User: Which surface does this nanobody cover on its target, an archaeal polymerase beta nucleotidyltransferase domain-containing protein?

Target: MSRSSPIYQKSIQNLKSLIFETLNEENVTVILFGSRARGDFSRVSDIDIGILPGKNFDRKKLIFLKEKTEDLNIPYTVDVVDLSRVSEVFRNKALREGVVWKE

Starting nanobody: QVQLQESGGGLVQPGGSLRLSCAASGFTFRRIIMRWYRQAPGEEREFVAFILLSYGIINYADSVKGRFTISRDNGKNTLYLQMNSLKPEDTAVYFCVAQAPNEPPSWGQGTQVTVSS

Here is the predicted structure of the unmutated complex.
Amino acid sequence: MSRSSPIYQKSIQNLKSLIFETLNEENVTVILFGSRARGDFSRVSDIDIGILPGKNFDRKKLIFLKEKTEDLNIPYTVDVVDLSRVSEVFRNKALREGVVWKE
Amino acid sequence: QVQLQESGGGLVQPGGSLRLSCAASGFTFRRIIMRWYRQAPGEEREFVAFILLSYGIINYADSVKGRFTISRDNGKNTLYLQMNSLKPEDTAVYFCVAQAPNEPPSWGQGTQVTVSS
């Protein structure tokens, strides 16, 4: 059920490449969180990406990332969340379950 | 491959203290989020605490807040859990968990903590 489909696997590879290029050399932590990280997702579940900016992070790159993920040709909705601007409860839940993609 | 080895478990009376250690090898320790989980017999694994030192973020489960303290020693690649005011409901196998970027989480084998008269 939560076994990866070929389409999901390709989509994740494309998304990771986009994230790594856009945030290259930035002081930032990127996590996958939510149902995709927990493994309790449905076929239509969003891909939830958490961003934790570090010191001197260029916030224009977060705007670029959000725009580029909307243009990415994949059959999934990507939700990019700035974890420094959500409630502490939300952030900590995401970090409890999250899978680190970039640090 | 990341390897994690917990120690410091044992039998202790209610109100007592234990300090768990988790020695990490096979990666650079400081770059990752590290977590403690526990599992009592017949129950699902339960989150205990995490630390993300580079951002100064530490979080505890409500059931242990105020009694347990998580910390790291980057010089020794060691994660700690100081457990004070122990209760019978803290009895469980405690696991250290670390996740290197872009890799699956690695789990230690666990250390038994038993709180009993």
């Amino acid at each position: 059920m939560s076994r990866s489909s070929p389409i999901y696997q390709k989509s994740i590879q494309n998304l990771k490449s986009l994230i790594f290029e856009t945030l290259n050399e930035e002081n930032v932590t990127v996590i996958l969180f939510g149902s995709r990280a927990r493994g309790d997702f449905s076929r239509v579940s969003d891909i939830d990406i958490g961003i934790l900016p570090g010191k001197n992070f260029d916030r224009k790159k977060l705007i670029f990332l959000k725009e580029k993920t909307e243009d990415l040709n994949i059959p999934y909705t990507v939700d990019v969340v700035d974890l420094s601007r959500v409630s502490e409860v939300f952030r900590n839940k995401a970090l409890r379950e999250g899978v680190v993609w970039k640090e | 491959q990341v390897q994690l080895q917990e120690s410091g478990g044992g039998l202790v009376q209610p109100g007592g203290s234990l300090r768990l250690s988790c020695a990490a090898s096979g990666f650079t320790f400081r770059r990752i989020i590290m977590r403690w989980y526990r599992q009592a017999p017949g129950e699902e694994r339960e989150f205990v605490a995490f630390i993300l030192l580079s951002y100064g973020i530490i979080n505890y489960a409500d059931s242990v807040k105020g009694r347990f303290t998580i910390s790291r020693d980057n010089g020794k690649n060691t994660l700690y859990l100081q457990m004070n005011s122990l209760k019978p409901e803290d009895t469980a196998v405690y696991f250290c968990v670390a996740q290197a970027p872009n890799e699956p989480p690695s789990w230690g084998q666990g250390t038994q903590v038993t709180v009993s008269s």

Model: It covers a helix bearing target R91, N92, L95 and R96, the following stretch through V100 to E103, and a neighbouring patch around target T29 and L52. Numbering is sequential along each chain, not an antibody scheme. Computation, rather than experiment, supplies every structure and binding outcome here. Each trial modifies the template, meaning the best design so far.

User: Binder L52 rests on target L95, and binder N102 hydrogen-bonds to target K16 and the V100 backbone. Suppose L52→P + N102→E were introduced. What would happen to binding?

Model: It would probably weaken greatly. No reliable pose emerges, so contacts cannot explain why. Proline may distort CDR2, though the glutamate could also contribute.

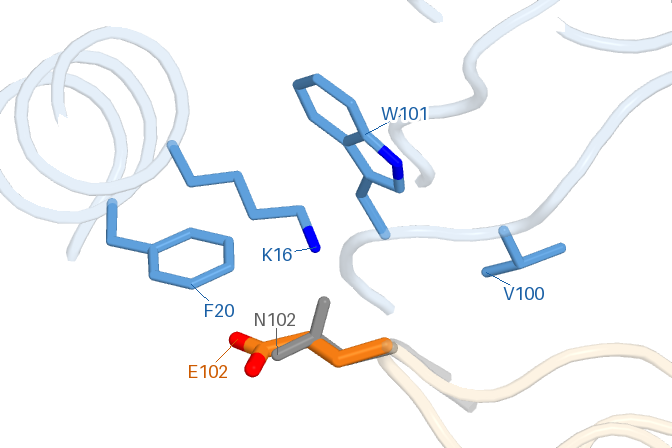
N102→E beside target K16, F20, V100 and W101, with the old side chain gray, the new one orange and target residues blue. Dashes in these pictures mark polar contacts in a single prediction; the text goes by what most predictions agree on, which may be fewer bonds.

User: Binder F50 covers target N92, L95 and R96, while binder Y55 hydrogen-bonds to target T29 and L52. Is F50→M + Y55→S + N102→D deleterious?

Model: Yes, severely so in the prediction. The pose shifts, methionine keeps only target L95, and serine makes no lasting contact. Aspartate forms a salt bridge with target K16 but loses the backbone bond. Removing the aromatic rings plausibly costs more than that charge pair returns.

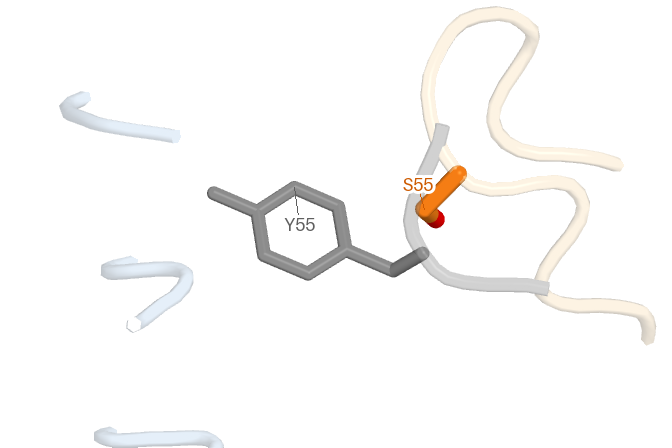
Y55→S, with the old binder laid onto the new pose.

User: Neither binder I32 nor S54 holds a steady contact. Does I32→T + S54→R compromise recognition?

Model: No, predicted recognition improves, and this becomes the template. Arginine hydrogen-bonds to target N27 and T29, while threonine only grazes target E103. The long arginine probably reaches polar groups that serine could not, although the substitutions are not tested separately.

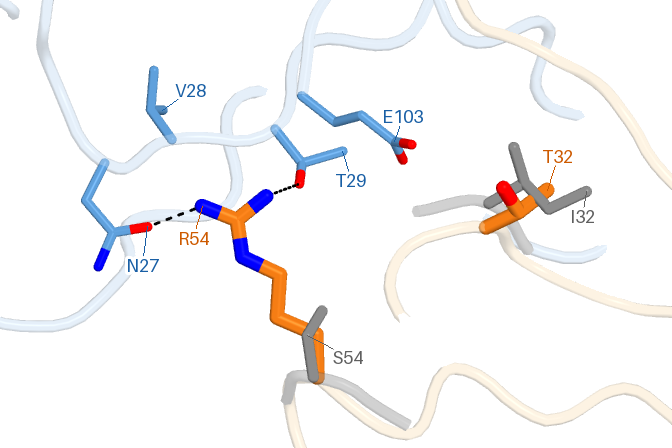
I32→T + S54→R near target N27, V28, T29 and E103.

User: Binder N59 hydrogen-bonds to target R96, which binder F50 also touches, and binder P101 lies against target V100 and E103. F50→L + N59→A + P101→N: good idea or bad?

Model: Bad; predicted binding drops. Leucine loses target N92, and target R96 loses its bonds to binder position 59 and the binder Y60 backbone. Asparagine bonds to the target E103 backbone, apparently without making up for the looser hold on the helix.

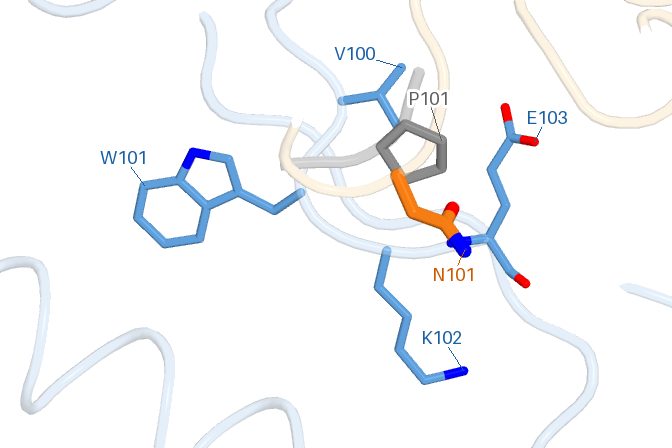
P101→N beside target V100, W101, K102 and E103.

User: Binder R54 bonds to target N27 and T29. Binder Q99 lies along target V99 and V100, bonding to the latter's backbone. How does binding shift, if at all, with R54→H + Q99→F?

Model: It is predicted to fall steeply. Histidine merely brushes target N27, and phenylalanine sits against target G98 and V99 with no hydrogen bond. Lost polar contacts, awkward bulk at binder position 99, or both could be responsible.

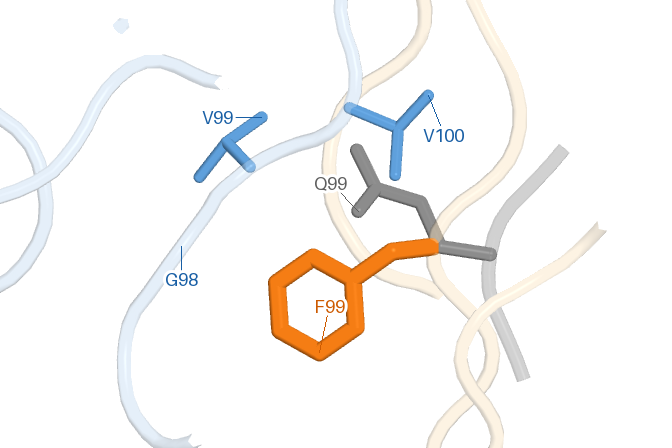
Q99→F with target G98, V99 and V100.

User: Binder L53 has no stable contact, binder A100 skims target V100, and binder N102 bonds to target K16 and V100. Is L53→G + A100→P + N102→D worse than the template?

Model: No, it is predicted to be about equivalent, and the template stays. Glycine and proline add no contacts. Aspartate pairs with target K16 and now keeps the backbone bond to target V100, perhaps offsetting losses elsewhere, such as the bond from binder Y37 to target R96. This suggests aspartate was not the main trouble in the second trial.

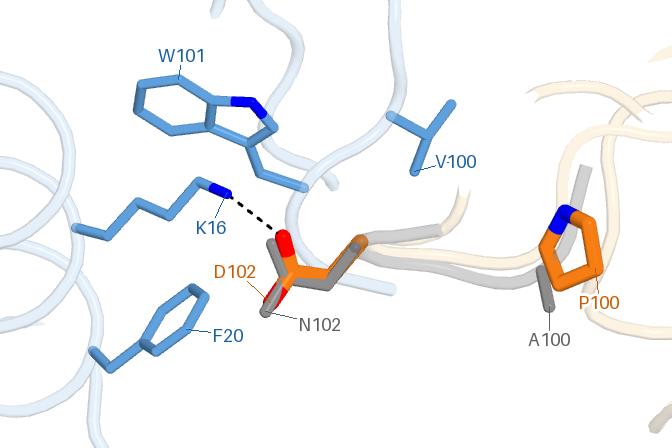
A100→P + N102→D near target K16, F20, V100 and W101.

User: Binder F50 and L52 both press on target L95. What would F50→Y + L52→R do?

Model: Binding would probably weaken sharply, and no dependable pose is found. Burying a charge or a hydroxyl against the nonpolar target L95 may be costly, but that is an inference from chemistry alone.

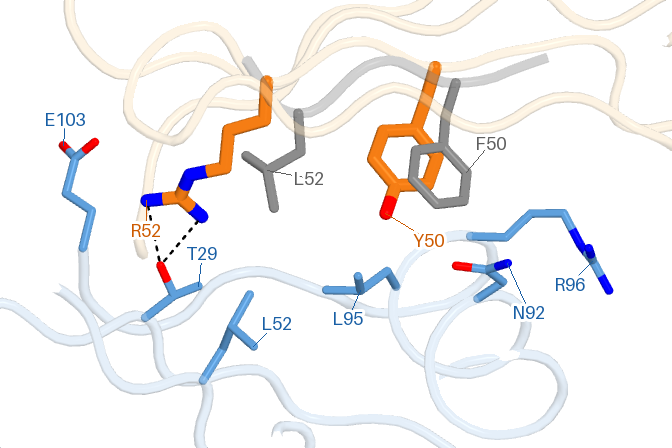
F50→Y + L52→R among target T29, L52, N92, L95, R96 and E103.

User: Binder T32 grazes target E103, binder L52 meets target L95, and binder I57 spans target R91 and L95. Is T32→Q + L52→K + I57→L deleterious?

Model: Yes, the predicted loss is large, and the binder's placement is uncertain. A positive charge at binder position 52 is again a suspect, though the other substitutions cannot be excluded.

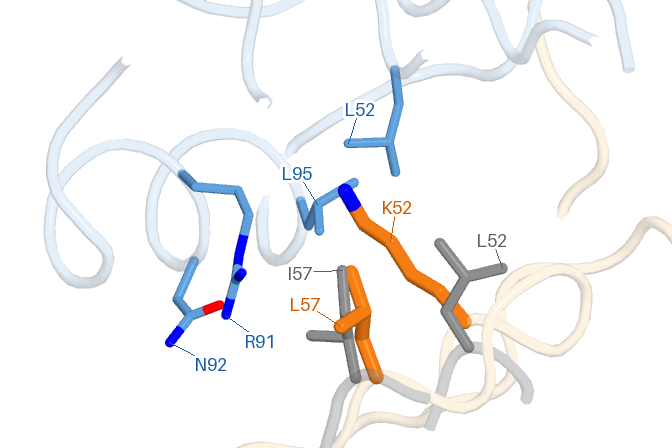
L52→K + I57→L laid onto the template's pose, near target L52, R91, N92 and L95.

User: Binder R31 lightly touches target E103, and binder R35 hydrogen-bonds to the backbone of target L95, R96 and G98. Does R31→T + R35→I compromise recognition?

Model: Yes, predicted recognition suffers badly. Threonine gains a bond to target E103, but isoleucine scarcely reaches target R96, which also loses its bonds to binder Y37 and Y60. Arginine probably caps the exposed carbonyls at the helix's end, something a hydrocarbon side chain cannot do.

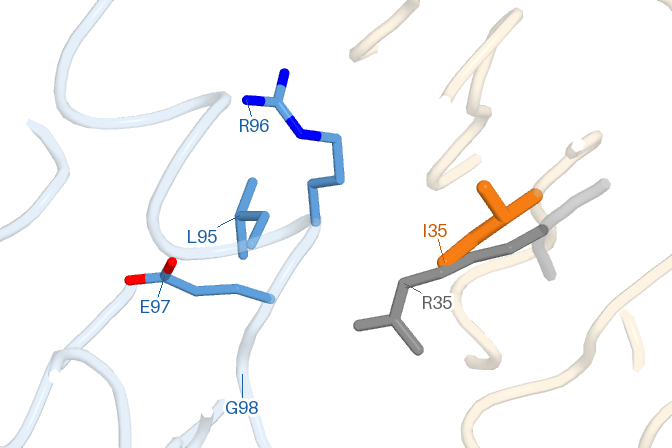
R35→I beside target L95, R96, E97 and G98.

User: Binder I57 leans on target R91 and L95, and binder P101 on target V100 and E103. Is I57→Y + P101→N a good or bad idea?

Model: Neither, really. Predicted binding holds steady, so the template is unchanged. Tyrosine keeps the helix contacts and adds target L52, while asparagine only skims target V100 through E103. Either both positions are tolerant, or a gain and a loss cancel.

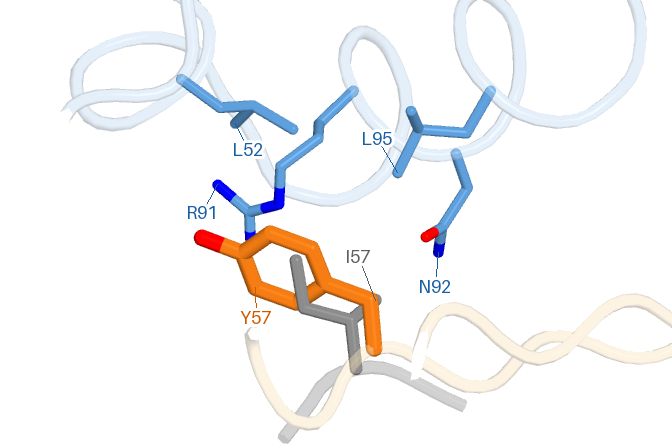
I57→Y with target L52, R91, N92 and L95.

User: Binder I33 touches target L95. Binder Y55 bonds to target T29 and L52 and rests on target P53. How does binding shift with I33→P + Y55→W?

Model: Far downward in the prediction, with no trustworthy pose to inspect. Tryptophan is bulkier and lacks tyrosine's hydroxyl, while proline removes a backbone hydrogen-bond donor and may bend CDR1. Either could spoil the fit.

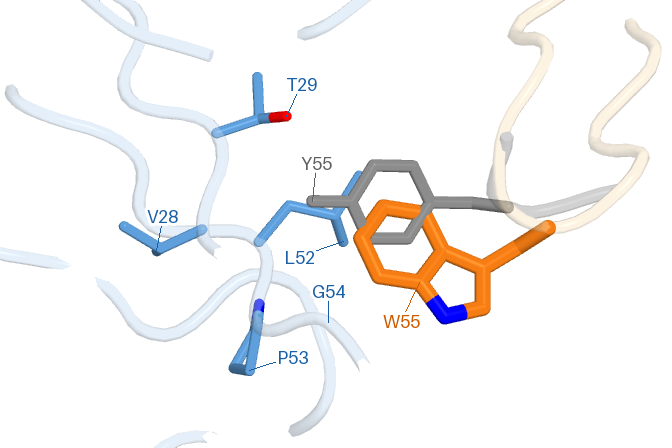
Y55→W laid onto the template's pose, near target V28, T29, L52, P53 and G54.

User: Binder R35 bonds to the end of the target helix, binder R54 to target N27 and T29, and binder N102 to target K16 and V100. Is R35→Q + R54→H + N102→Q worse than the template?

Model: Yes, it is predicted to be much worse, and the pose moves. Binder Q35 bonds only to the target R96 backbone, histidine has no lasting partner, and binder Q102 just brushes target V100. Binder Y37, N59 and Y60 all lose their bonds to target R96. Glutamine seems a poor stand-in for arginine, although several sites weaken together.

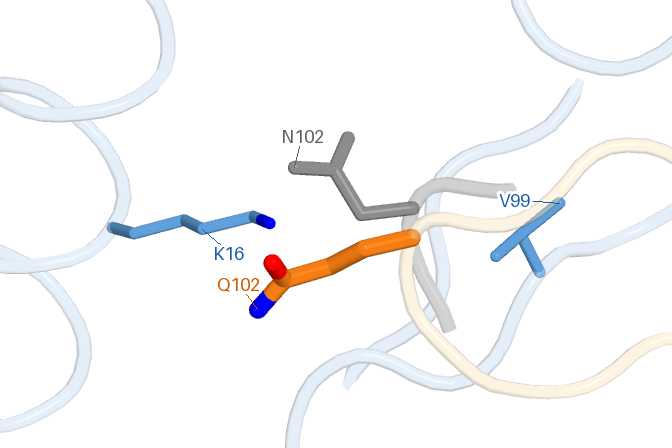
N102→Q near target K16 and V99, with the old binder laid onto the new pose.

User: Binder R31 skims target E103, binder L52 touches target L95, and binder I57 meets target R91 and L95. Suppose R31→G + L52→Y + I57→L were introduced?

Model: Binding would likely improve, and this becomes the template. Tyrosine keeps target L95, adds packing against target T29 and L52, and hydrogen-bonds to target T29 and E103. Glycine still grazes target E103, and leucine retains only target R91.

Tyrosine is the likeliest contributor, though it is not isolated. Unlike lysine or arginine, it offers target L95 an uncharged ring while carrying a hydroxyl out to the polar rim.

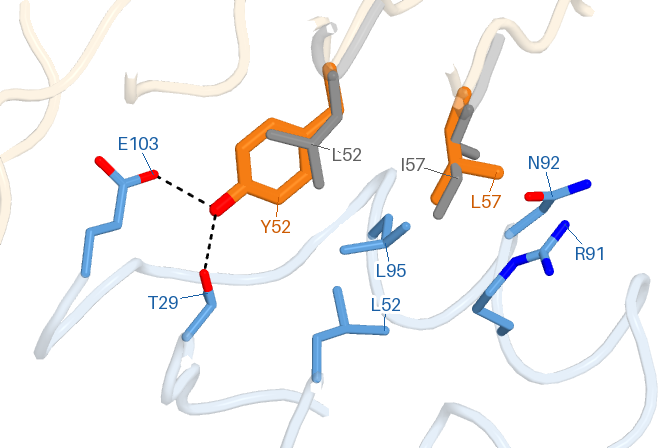
L52→Y + I57→L among target T29, L52, R91, N92, L95 and E103.

User: Binder Y55 bonds to target T29 and L52. Binder Q99 and N102 bond to target V100, the asparagine also meeting target K16 and F20. Is Y55→M + Q99→Y + N102→R deleterious?

Model: Yes, it is expected to be very damaging. No credible pose remains, so the cause is uncertain. Methionine cannot reproduce tyrosine's hydrogen bonding, the new ring may crowd the target strand, and arginine could repel target K16.

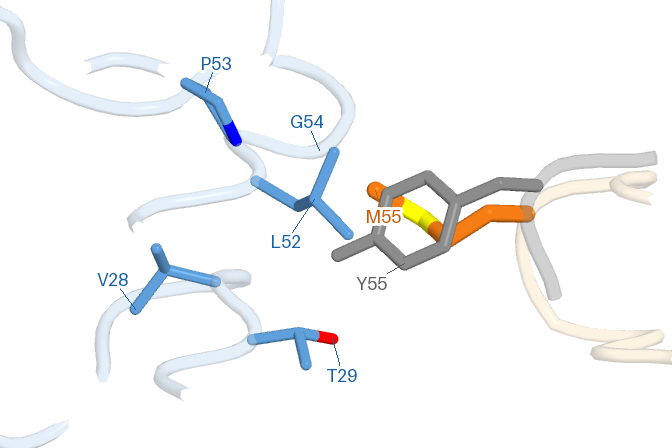
Y55→M beside target V28, T29, L52, P53 and G54.

User: Binder R35 holds the backbone of target L95, R96 and G98, while binder N59 contacts target N92 and R96. Does R35→E + N59→Y compromise recognition?

Model: Yes, heavily, according to the prediction, which settles on no reliable pose. Glutamate would face backbone carbonyls with a negative charge and no hydrogen to donate. Tyrosine might also disturb the bonds around target R96.

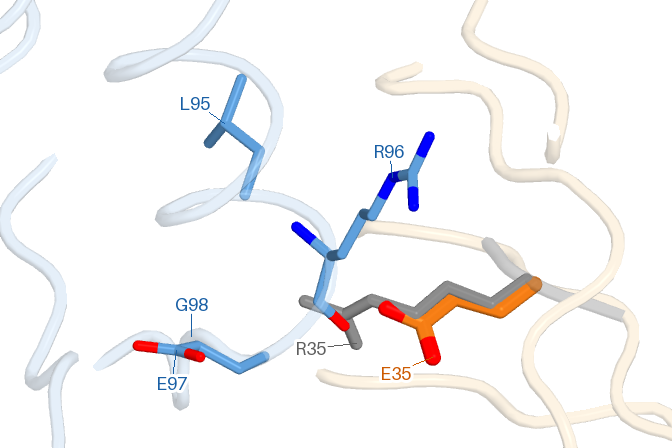
R35→E laid onto the template's pose, beside target L95, R96, E97 and G98.

User: Binder R30 has no steady partner, and binder Y52 contacts target T29, L52, L95 and E103. Binder R54 now only brushes target N27, T29 and E103. R30→S + Y52→L + R54→G: good idea or bad?

Model: Bad; modelled binding drops. Serine bonds to target E103, but leucine keeps only target L95 and glycine holds nothing. Binder L57 also loses target R91. The result fits the view that tyrosine's wider reach matters, though removing the arginine may contribute.

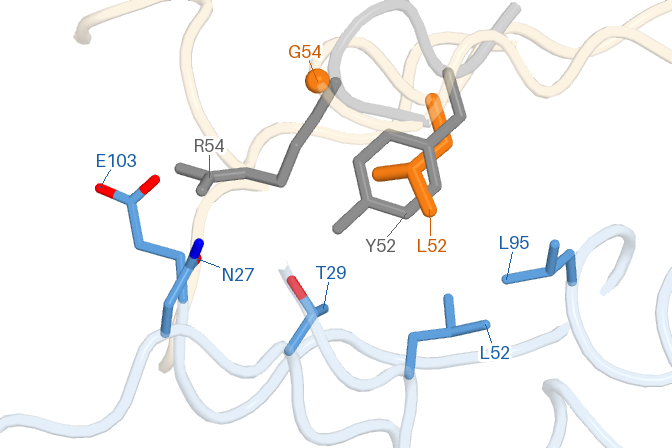
Y52→L + R54→G near target N27, T29, L52, L95 and E103.

User: Binder I33 rests on target L95, and binder A100 has no lasting contact. Does binding shift with I33→L + A100→L?

Model: Not appreciably in the prediction, so the template stays. Both leucines graze target V100, and binder L33 only skims target L95. Binder R54 gains a salt bridge with target E103, perhaps balancing losses in CDR3 that include the bond from binder Q99 to target V100.

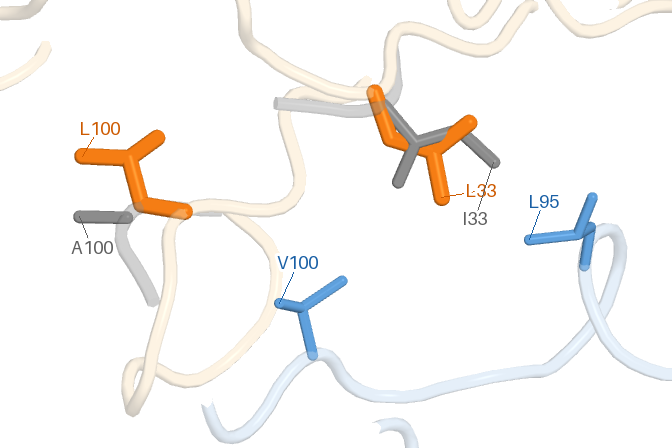
I33→L + A100→L beside target L95 and V100.

User: Which design is best overall?

Model: The one from the thirteenth trial, carrying R31→G + I32→T + L52→Y + S54→R + I57→L. It is predicted to bind far better than the start, with a confidently modelled interface.

Final nanobody: QVQLQESGGGLVQPGGSLRLSCAASGFTFRGTIMRWYRQAPGEEREFVAFIYLRYGLINYADSVKGRFTISRDNGKNTLYLQMNSLKPEDTAVYFCVAQAPNEPPSWGQGTQVTVSS

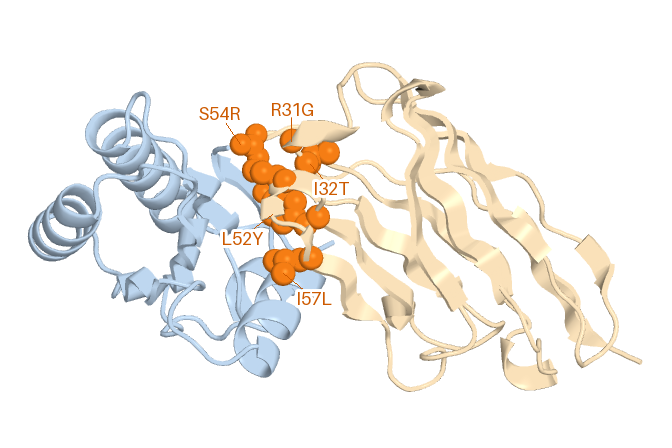
The final complex, with the target pale blue, the binder pale orange and side chains that differ from the start as orange spheres.

User: What does this target want from a binder?

Model: The predictions favor a firm hold on the helix, though single-residue roles are inferred from grouped substitutions. Binder position 35 appears to need arginine, donating hydrogen bonds to the helix's end. Binder F47, F50 and N59 surround target R96 with rings and a polar partner, while binder I33 and F50 give target L95 nonpolar cover.

Beside target T29 and L52, they favor tyrosines at binder positions 52 and 55, combining packing with hydrogen bonds, and possibly arginine at 54. Along target V100, they favor a slender polar side chain at binder position 99, and asparagine or aspartate at 102, facing target K16. Binder positions 57 and 100 appear more forgiving.

The predictions disfavor designs that replace binder R35, F50 or Y55, put a positive charge at 52, place proline at 33 or 52, or bring an aromatic ring to 99.